The starting design is a 64-residue minibinder that lays its second helix across a helical face of its target, a DUF1993 domain-containing protein from the fungal family Ajellomycetaceae. All structures and outcomes here are computed, with effects on binding inferred from modelled complexes rather than measured.

Target sequence: MPFSTYDASVGMVLKTLKSLDAILASAEEHAATKNLNVDDYVQAKLYEDMKPLDFQSTFAGLRKQTTDAIASLQKVDPDSVEGKETRLITMGLGPGKTKELSAKDYIVGYSVPNSFFHLQTSYAILRQQGVPLGKRVYIAPFSS

Starting binder sequence: MEIEDLPPELQALVRRAREIARRRKAGEVPSHADMNPVPAQRFQVFVMTFNDENVYIPADDDFQ

Structure prediction before any mutation:
């Protein structure tokens, strides 16, 4: 079977979300074991001028957002995204600013890199906070 | 998947993105009010509108 537009888009983002969910689950388990408050993780950041793990939510809210996103993407019909990767879309860049690009370029050049950026930043914040994360938990959802 | 199968807040974002796309086809420019208030849901809006005639993916606060 050839590698599909679905595999490159929904499939990749879904795997990054599953990795994030596993990382958050590890953090929650660690906090319970050490009698720590998981909501302290939400405010943690790698550097003073960076955004924290989730500035406006509780840890439970972040977990729910993640699992809701996974559930929604799991329902996407792979055929619904095939054959249209070259069509043009418009991406907003702020008030009065837009960019027109192909769906393929949006997926490869923004959506997938952005998903990994947030996944990796979340991993790094939680690891810095002492959660005993390793590559195994991070990579496992991509191997399925 | 039907839009009605989504959580209510995501349904609202998808409907808003479709309305913004219609207004842009009519010549309107995006404003602050057209920004996606929940950056984490941007990809889901894209997926739900991918097959629309006109696709507009709103900006969010993550563009810095």
């Amino acid at each position: 079977m050839p590698f599909s537009t679905y595999d490159a888009s929904v499939g990749m983002v879904l795997k990054t979300l599953k990795s994030l969910d596993a990382i958050l689950a590890s953090a929650e388990e660690h906090a319970a074991t050490k009698n720590l408050n998981v909501d302290d993780y939400v405010q943690a950041k790698l550097y003073e001028d960076m955004k924290p793990l989730d500035f406006q939510s509780t840890f439970a809210g972040l977990r729910k957002q993640t699992t809701d996103a996974i559930a929604s993407l799991q329902k996407v019909d792979p055929d619904s995204v095939e054959g249209k990767e070259t069509r043009l879309i418009t991406m907003g860049l702020g008030p009065g600013k837009t960019k027109e690009l192909s769906a393929k370029d949006y997926i490869v050049g923004y959506s997938v890199p952005n998903s990994f950026f947030h996944l990796q930043t979340s991993y790094a914040i939680l690891r810095q906070q002492g959660v005993p994360l390793g590559k195994r938990v991070y990579i496992a959802p991509f191997s399925s | 998947m039907e839009i009605e199968d989504l959580p209510p807040e995501l349904q609202a974002l998808v409907r808003r993105a479709r309305e913004i796309a219609r207004r842009r086809k009519a010549g309107e420019v995006p404003s602050h009010a057209d920004m996606n208030p929940v950056p984490a849901q941007r990809f889901q809006v894209f997926v739900m509108t991918f097959n629309d005639e006109n696709v507009y993916i709103p900006a969010d606060d993550d563009f810095q």

From that helix, binder Phe43, Phe46, Val47 and Phe50 reach a largely nonpolar surface that includes target Val10, Val13, Leu73, Val81 and Ile107. A short binder strand, Val55 to Ile57, pairs with the backbone of target Thr90 and Gly92, and an acidic tail extends toward target Lys51. Each candidate is compared with the parent sequence, meaning the best design up to that point.

What happens with Val38Thr, in the loop before the second helix, and Phe50Leu, at that helix's end? Predicted affinity rises sharply, and both changes enter the parent sequence. Leu50 keeps the ring's contacts with target Val81 and Lys84 and its backbone hydrogen bond to Arg87, and now also rests against Arg87. Thr38 only grazes target Gln65, while binder Pro39 and Ala40 gain contacts with target His118 and Leu17. A smaller residue at position 50 may let the helix settle better, but neither change is tested alone.

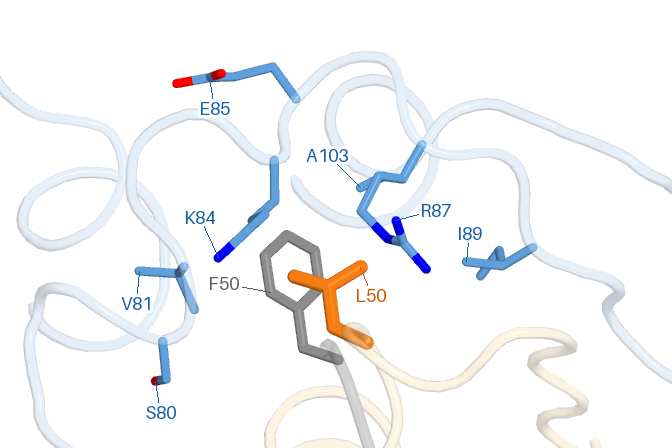
Phe50Leu near target Val81, Lys84 and Arg87, with the old side chain gray, the new one orange and target residues blue. The close-ups each come from a single predicted structure, whose polar contacts are dashed; the discussion ignores those that don't recur across predictions.

How does the binder fare with Ala40Asp in the second helix and Asn51Tyr just beyond it? It is a far poorer predicted binder. Asp40 loses alanine's contact with target Leu17, Tyr51 gives up asparagine's hydrogen bonds to target Ser80 and Lys84, and the binder moves on the surface. Either a charge beside leucine or the missing polar bonds could be responsible.

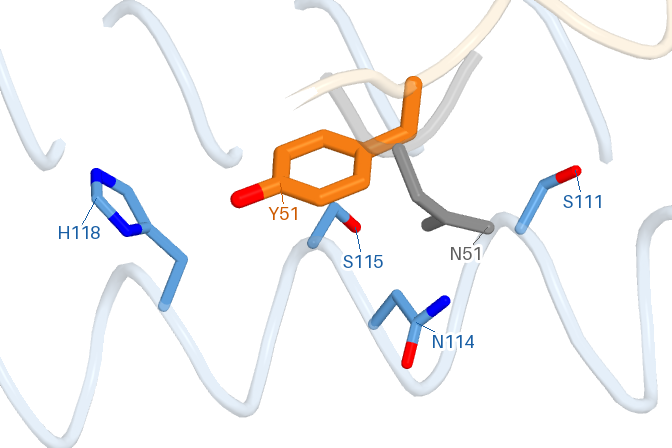
Asn51Tyr near target Ser111, Asn114 and His118, with the old binder laid onto the new pose.

What about Phe46Ile, midway along the second helix, with Tyr56Glu in the strand? This candidate underperforms badly in silico. Phe46 spans target Ile89, Ala103, Tyr106 and Ile107. Isoleucine keeps only Ile107 of these and meets Ser9, Val10 and Val13 as the binder repositions. Glu56 also loses target Thr90. A short, branched side chain probably cannot fill the ring's space.

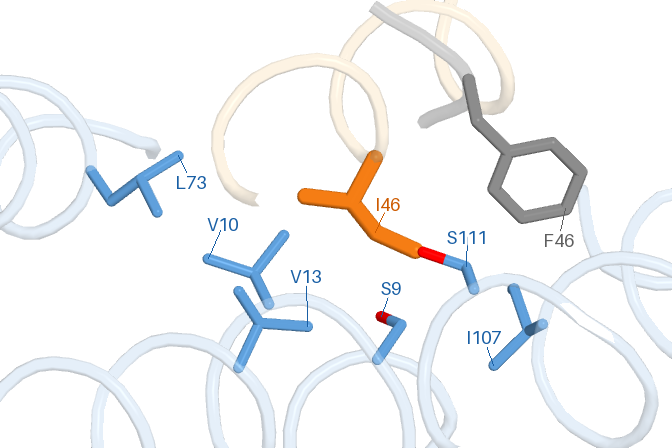
Phe46Ile near target Val10, Val13 and Ile107, with the old binder laid onto the new pose.

Suppose the strand takes Val55Tyr and the following loop Pro58Thr? Predicted affinity falls. Tyr55 reaches more of the target, adding Arg87 and Leu88 to Ile89, but trades valine's backbone pairing with Thr90 for a hydrogen bond to Leu88. Position 58 stays peripheral. The bulky ring may sit awkwardly where the strands meet.

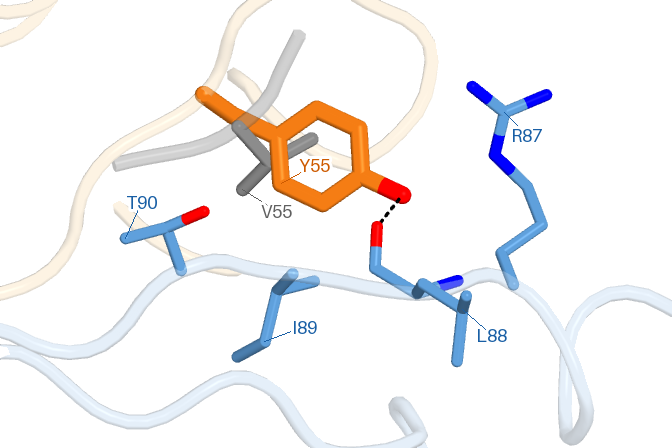
Val55Tyr beside target Arg87, Leu88, Ile89 and Thr90.

What follows from Ile57Tyr in the strand and Ala59Asn in the loop after it? The pair is expected to reduce affinity. Tyr57 preserves the backbone bonds to target Thr90 and Gly92 and the contact with Tyr106. However, Asn59 lacks alanine's backbone bond to target Gly92, and binder Asp60 loses its bond to target Tyr110, suggesting that the larger side chains disturb the loop.

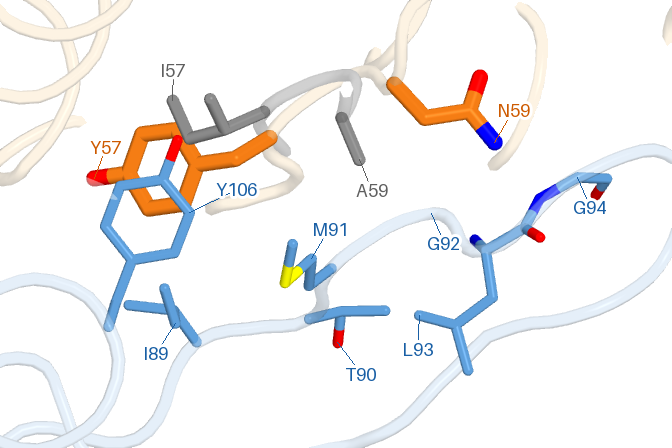
Ile57Tyr and Ala59Asn with target Thr90, Gly92 and Tyr106.

How do His32Asp, in a loop, and Gln44Ile, in the second helix, compare with the parent sequence? They outperform it in silico, and both are carried forward. Ile44 retains glutamine's contact with target Leu73 and adds Ala69, while Asp32 remains at the fringe. The binder's N-terminal segment also gains contacts with target Asp68, Lys75 and Val76. Matching a nonpolar side chain to a nonpolar patch is a plausible explanation, though the two changes are not separated.

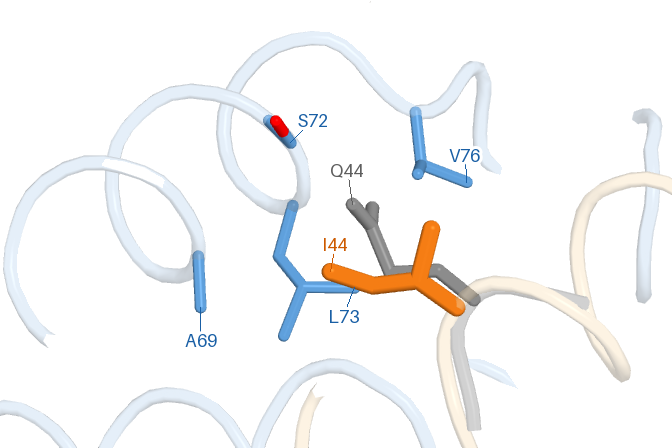
Gln44Ile beside target Ala69, Ser72, Leu73 and Val76.

What if the second helix carries Arg42Gly and Val47Arg? Predicted affinity falls steeply. The complex cannot be modelled reliably, so there are no new contacts to read. In the parent sequence, Val47 lies against target Val76 and Arg42 only skims the target. Arginine would bring a long, charged group to a nonpolar spot, and glycine tends to destabilize helices, so either may contribute.

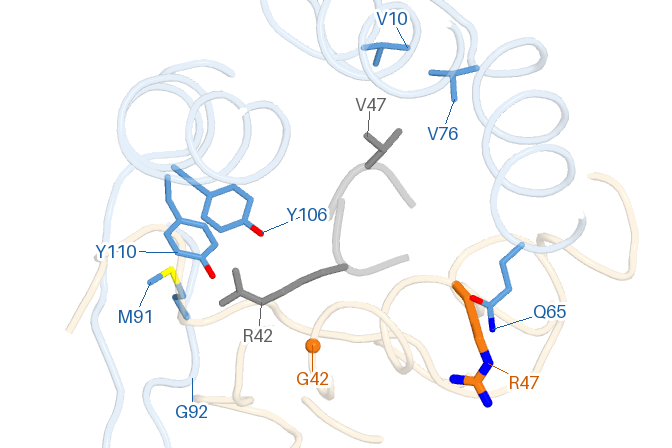
Val47Arg and Arg42Gly laid onto the parent's pose, near target Val10, Val76 and Tyr110.

Where do Ile57Thr in the strand and Asp62Tyr in the tail leave the design? Predicted affinity is about the same, and the parent sequence stays. Threonine, branched like isoleucine, maintains the pairing with target Thr90 and Gly92 and still meets Tyr106. Asp62 has only a faint contact with target Lys51, and Tyr62 finds no lasting partner.

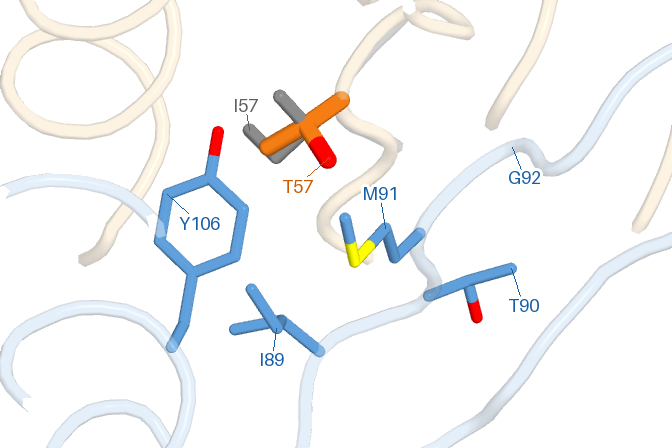
Ile57Thr with target Thr90, Gly92 and Tyr106.

What does Val55Tyr do in the strand when its companion is Pro58Asn? The result is a poorer predicted binder. Tyr55 touches target Ile89 but lacks the backbone bond to Thr90, and binder Ala59 leaves target Gly92 and Leu93. The repeat casts suspicion on tyrosine, although both candidates also remove a proline that may shape the loop.

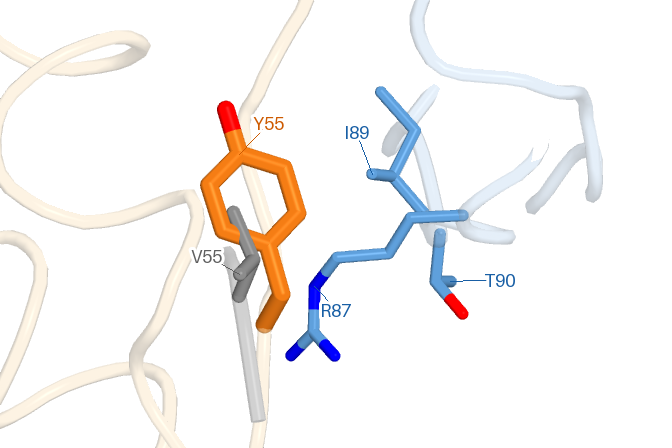
Val55Tyr beside target Arg87, Ile89 and Thr90.

And Ile57Leu in the strand, together with Asp61Gln in the tail? This candidate is roughly level with the parent sequence in silico and is not kept. Leu57 holds the strand pairing and the contact with target Tyr106, adding Ile89. Gln61 replaces a salt bridge to target Lys51 with a backbone hydrogen bond, so that charge pair appears dispensable here.

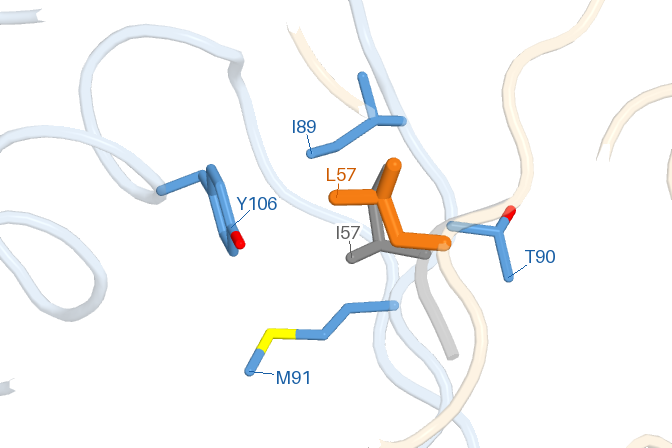
Ile57Leu with target Ile89, Thr90 and Tyr106.

What is the effect of Ala40Met in the second helix and Ile57Phe in the strand? They are expected to reduce affinity greatly. Met40 reaches beyond target Leu17 to Gln65, Thr66 and Ala69, and Phe57 keeps the strand pairing while adding target Ile89. Meanwhile, binder Asp5, Pro7 and Ala59 lose contacts. Extra bulk may push other parts of the binder away, even as it makes new contacts locally.

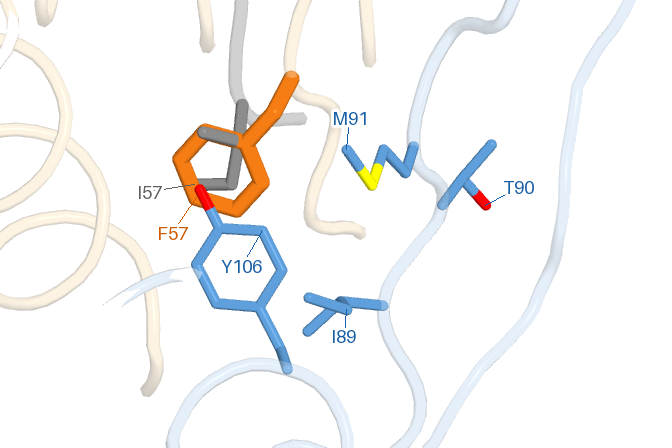
Ile57Phe with target Ile89, Met91 and Tyr106.

How does the design respond to Arg42Ala in the second helix and Tyr56Thr in the strand? Predicted affinity hardly moves, and neither change is retained. Position 42 is marginal before and after, and Thr56 still meets target Thr90. Binder Val55 loses its contacts with target Ile89 and Thr90 without evident cost, so a missing Thr90 bond cannot alone explain the Val55Tyr results.

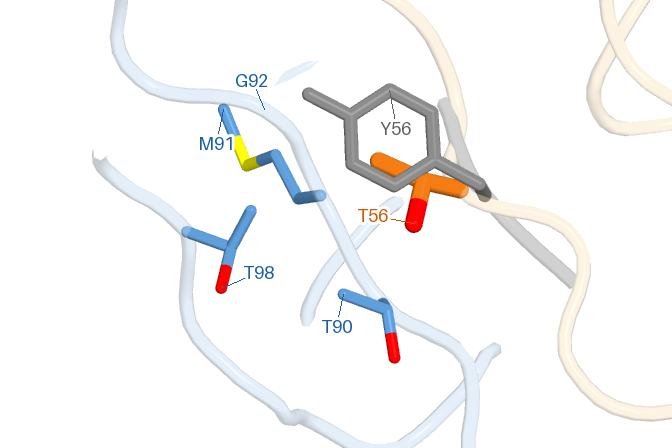
Tyr56Thr near target Thr90, Gly92 and Thr98.

What comes of two loop changes, Asn36Arg and Asp62Gln? The candidate performs much like the parent sequence in silico and is set aside. Arg36 brushes target Gln56 where asparagine has no regular partner, and position 62 exchanges a glancing contact with target Lys51 for one with Asn114. Both seem too peripheral to matter much.

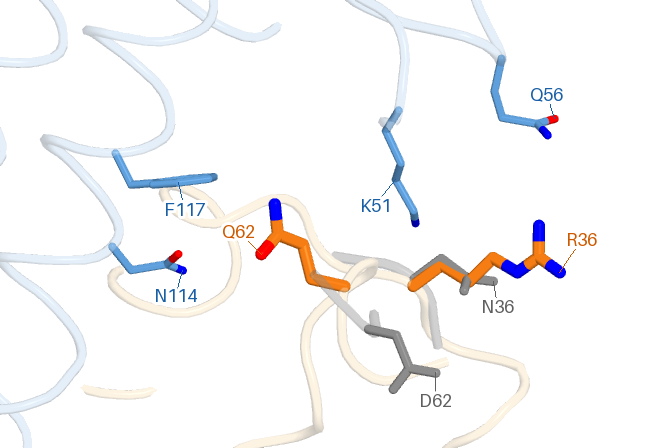
Asn36Arg and Asp62Gln with target Lys51, Gln56 and Asn114.

What happens when Arg42Tyr and Phe46Trp enter the second helix? The candidate underperforms in silico. Trp46 keeps target Ala103, Tyr106 and Ile107 but swaps Ile89 for Val81, while Tyr42 makes only light contact. Nearby, binder Leu50 no longer rests on target Arg87, and binder Asn51 loses its bond to target Ser80. The larger ring may displace the helix's end.

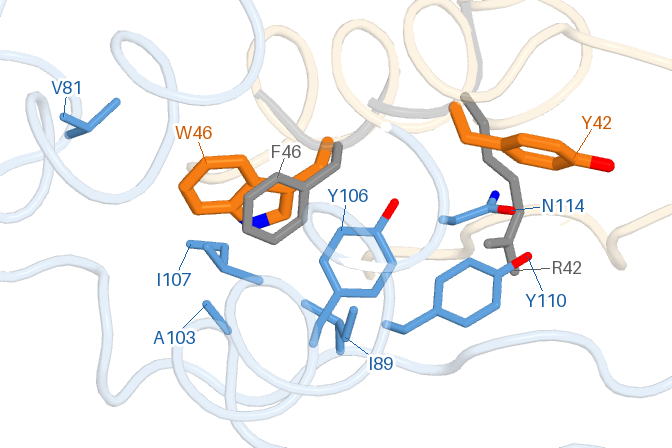
Phe46Trp and Arg42Tyr among target Val81, Ile89, Tyr106 and Asn114.

How about Tyr56Arg in the strand and Asp60Leu in the tail? Predicted affinity drops. Arg56 keeps target Thr90 but loses Gly92. Leu60 can lean on target Tyr110, yet its side chain cannot make aspartate's hydrogen bonds to Tyr110 and Asn114. Since Thr56 also loses the Gly92 contact and is tolerated, the missing bonds or the new positive charge are likelier causes.

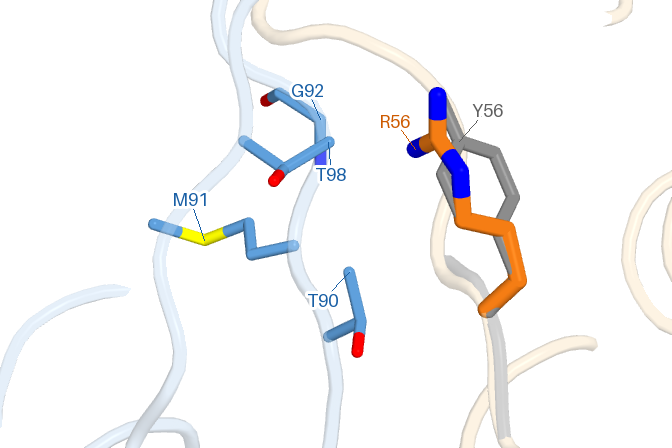
Tyr56Arg near target Thr90, Gly92 and Thr98.

What do Met1Val at the N-terminus and Val55Pro in the strand bring? They are expected to leave affinity about unchanged, so the parent sequence stands. Val1 stays against target Lys75 and Val76, though not Ser72. Pro55 preserves both the contact with target Ile89 and the backbone bond to Thr90. Proline has no amide hydrogen, so it presumably accepts that bond through its carbonyl.

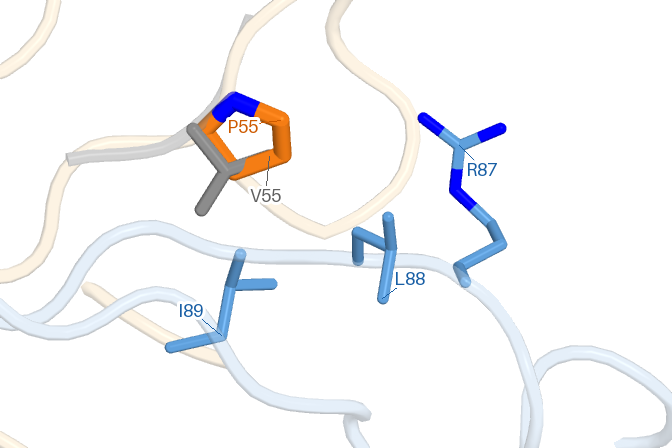
Val55Pro beside target Arg87, Leu88 and Ile89.

Suppose the first helix takes Arg24Met and the second Phe43Ile? This makes a poorer predicted binder. Met24 meets target Thr98 just as arginine does. Ile43, however, holds only target Val13 and Leu73, whereas the ring also reaches Ser9, Val10 and Ser111. That reduced coverage is the likelier source of the loss.

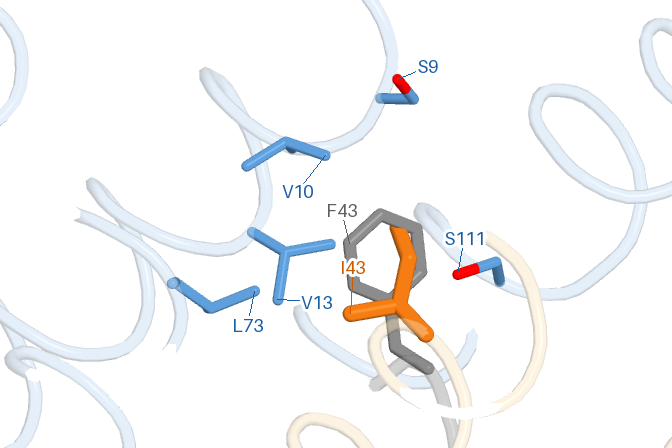
Phe43Ile among target Ser9, Val10, Val13, Leu73 and Ser111.

What results from Asp5Tyr near the N-terminus and Ile57Trp in the strand? The candidate underperforms by a wide margin in silico. Trp57 keeps the backbone pairing but loses target Tyr106. Tyr5 settles against target Ser72 and Lys75, while binder Met1 loses target Lys75 and Val76. Every candidate with an aromatic residue at position 57 fares worse, which suggests limited room, although each carries a second change.

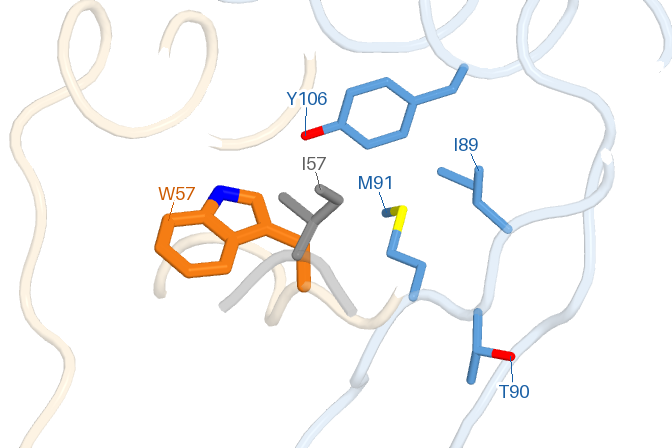
Ile57Trp with target Ile89, Met91 and Tyr106.

How does Phe46Ile in the second helix fare alongside Glu53Asp in the next loop? Predicted affinity falls a long way. Asp53 forms a salt bridge with target Arg87, which glutamate hardly reaches, but Ile46 again abandons target Ile89, Ala103 and Tyr106, and the binder slides. The same displacement with different companion changes points to the loss of the ring.

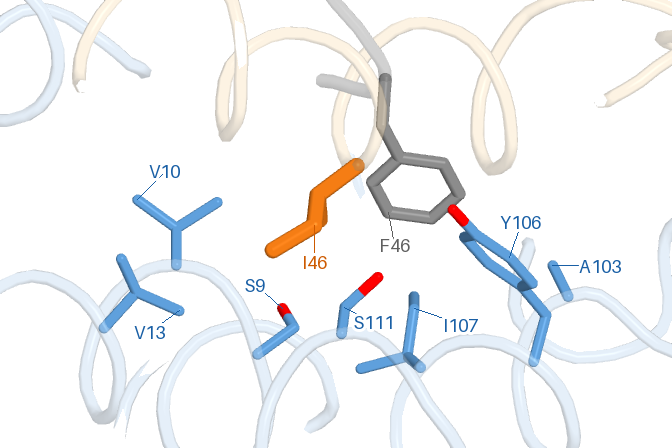
Phe46Ile near target Val13, Ala103, Tyr106 and Ile107, with the old binder laid onto the new pose.

The best design of the series carries His32Asp, Val38Thr, Gln44Ile and Phe50Leu. It is a far better predicted binder than the start, and its interface is modelled with confidence.

Final binder sequence: MEIEDLPPELQALVRRAREIARRRKAGEVPSDADMNPTPAQRFIVFVMTLNDENVYIPADDDFQ

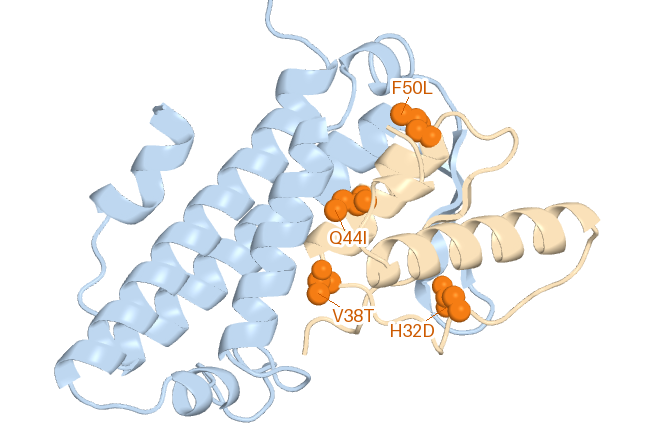
The final complex, with the target pale blue, the binder pale orange and side chains that differ from the start as orange spheres.

Against this target, the predictions favor a helix with a closely fitted nonpolar face, although paired changes make each preference an inference. Binder positions 43 and 46 do best with phenylalanine, one covering target Val10, Val13 and Leu73, the other bridging target Ile89 and Tyr106. Around them, the favored binder residues are a small Ala40 and aliphatic Ile44, Val47 and Leu50.

The predictions also favor a strand paired with target Thr90 and Gly92, with valine or proline at binder position 55 and isoleucine, leucine or threonine at 57. Binder Asn51 and Asp60 supply flanking hydrogen bonds that appear worth keeping, while positions 1, 36, 61 and 62 tolerate change. The substitutions to avoid in the binder are aromatic rings at 55 or 57, charge or bulk at 40, arginine at 47, and replacement of either central phenylalanine.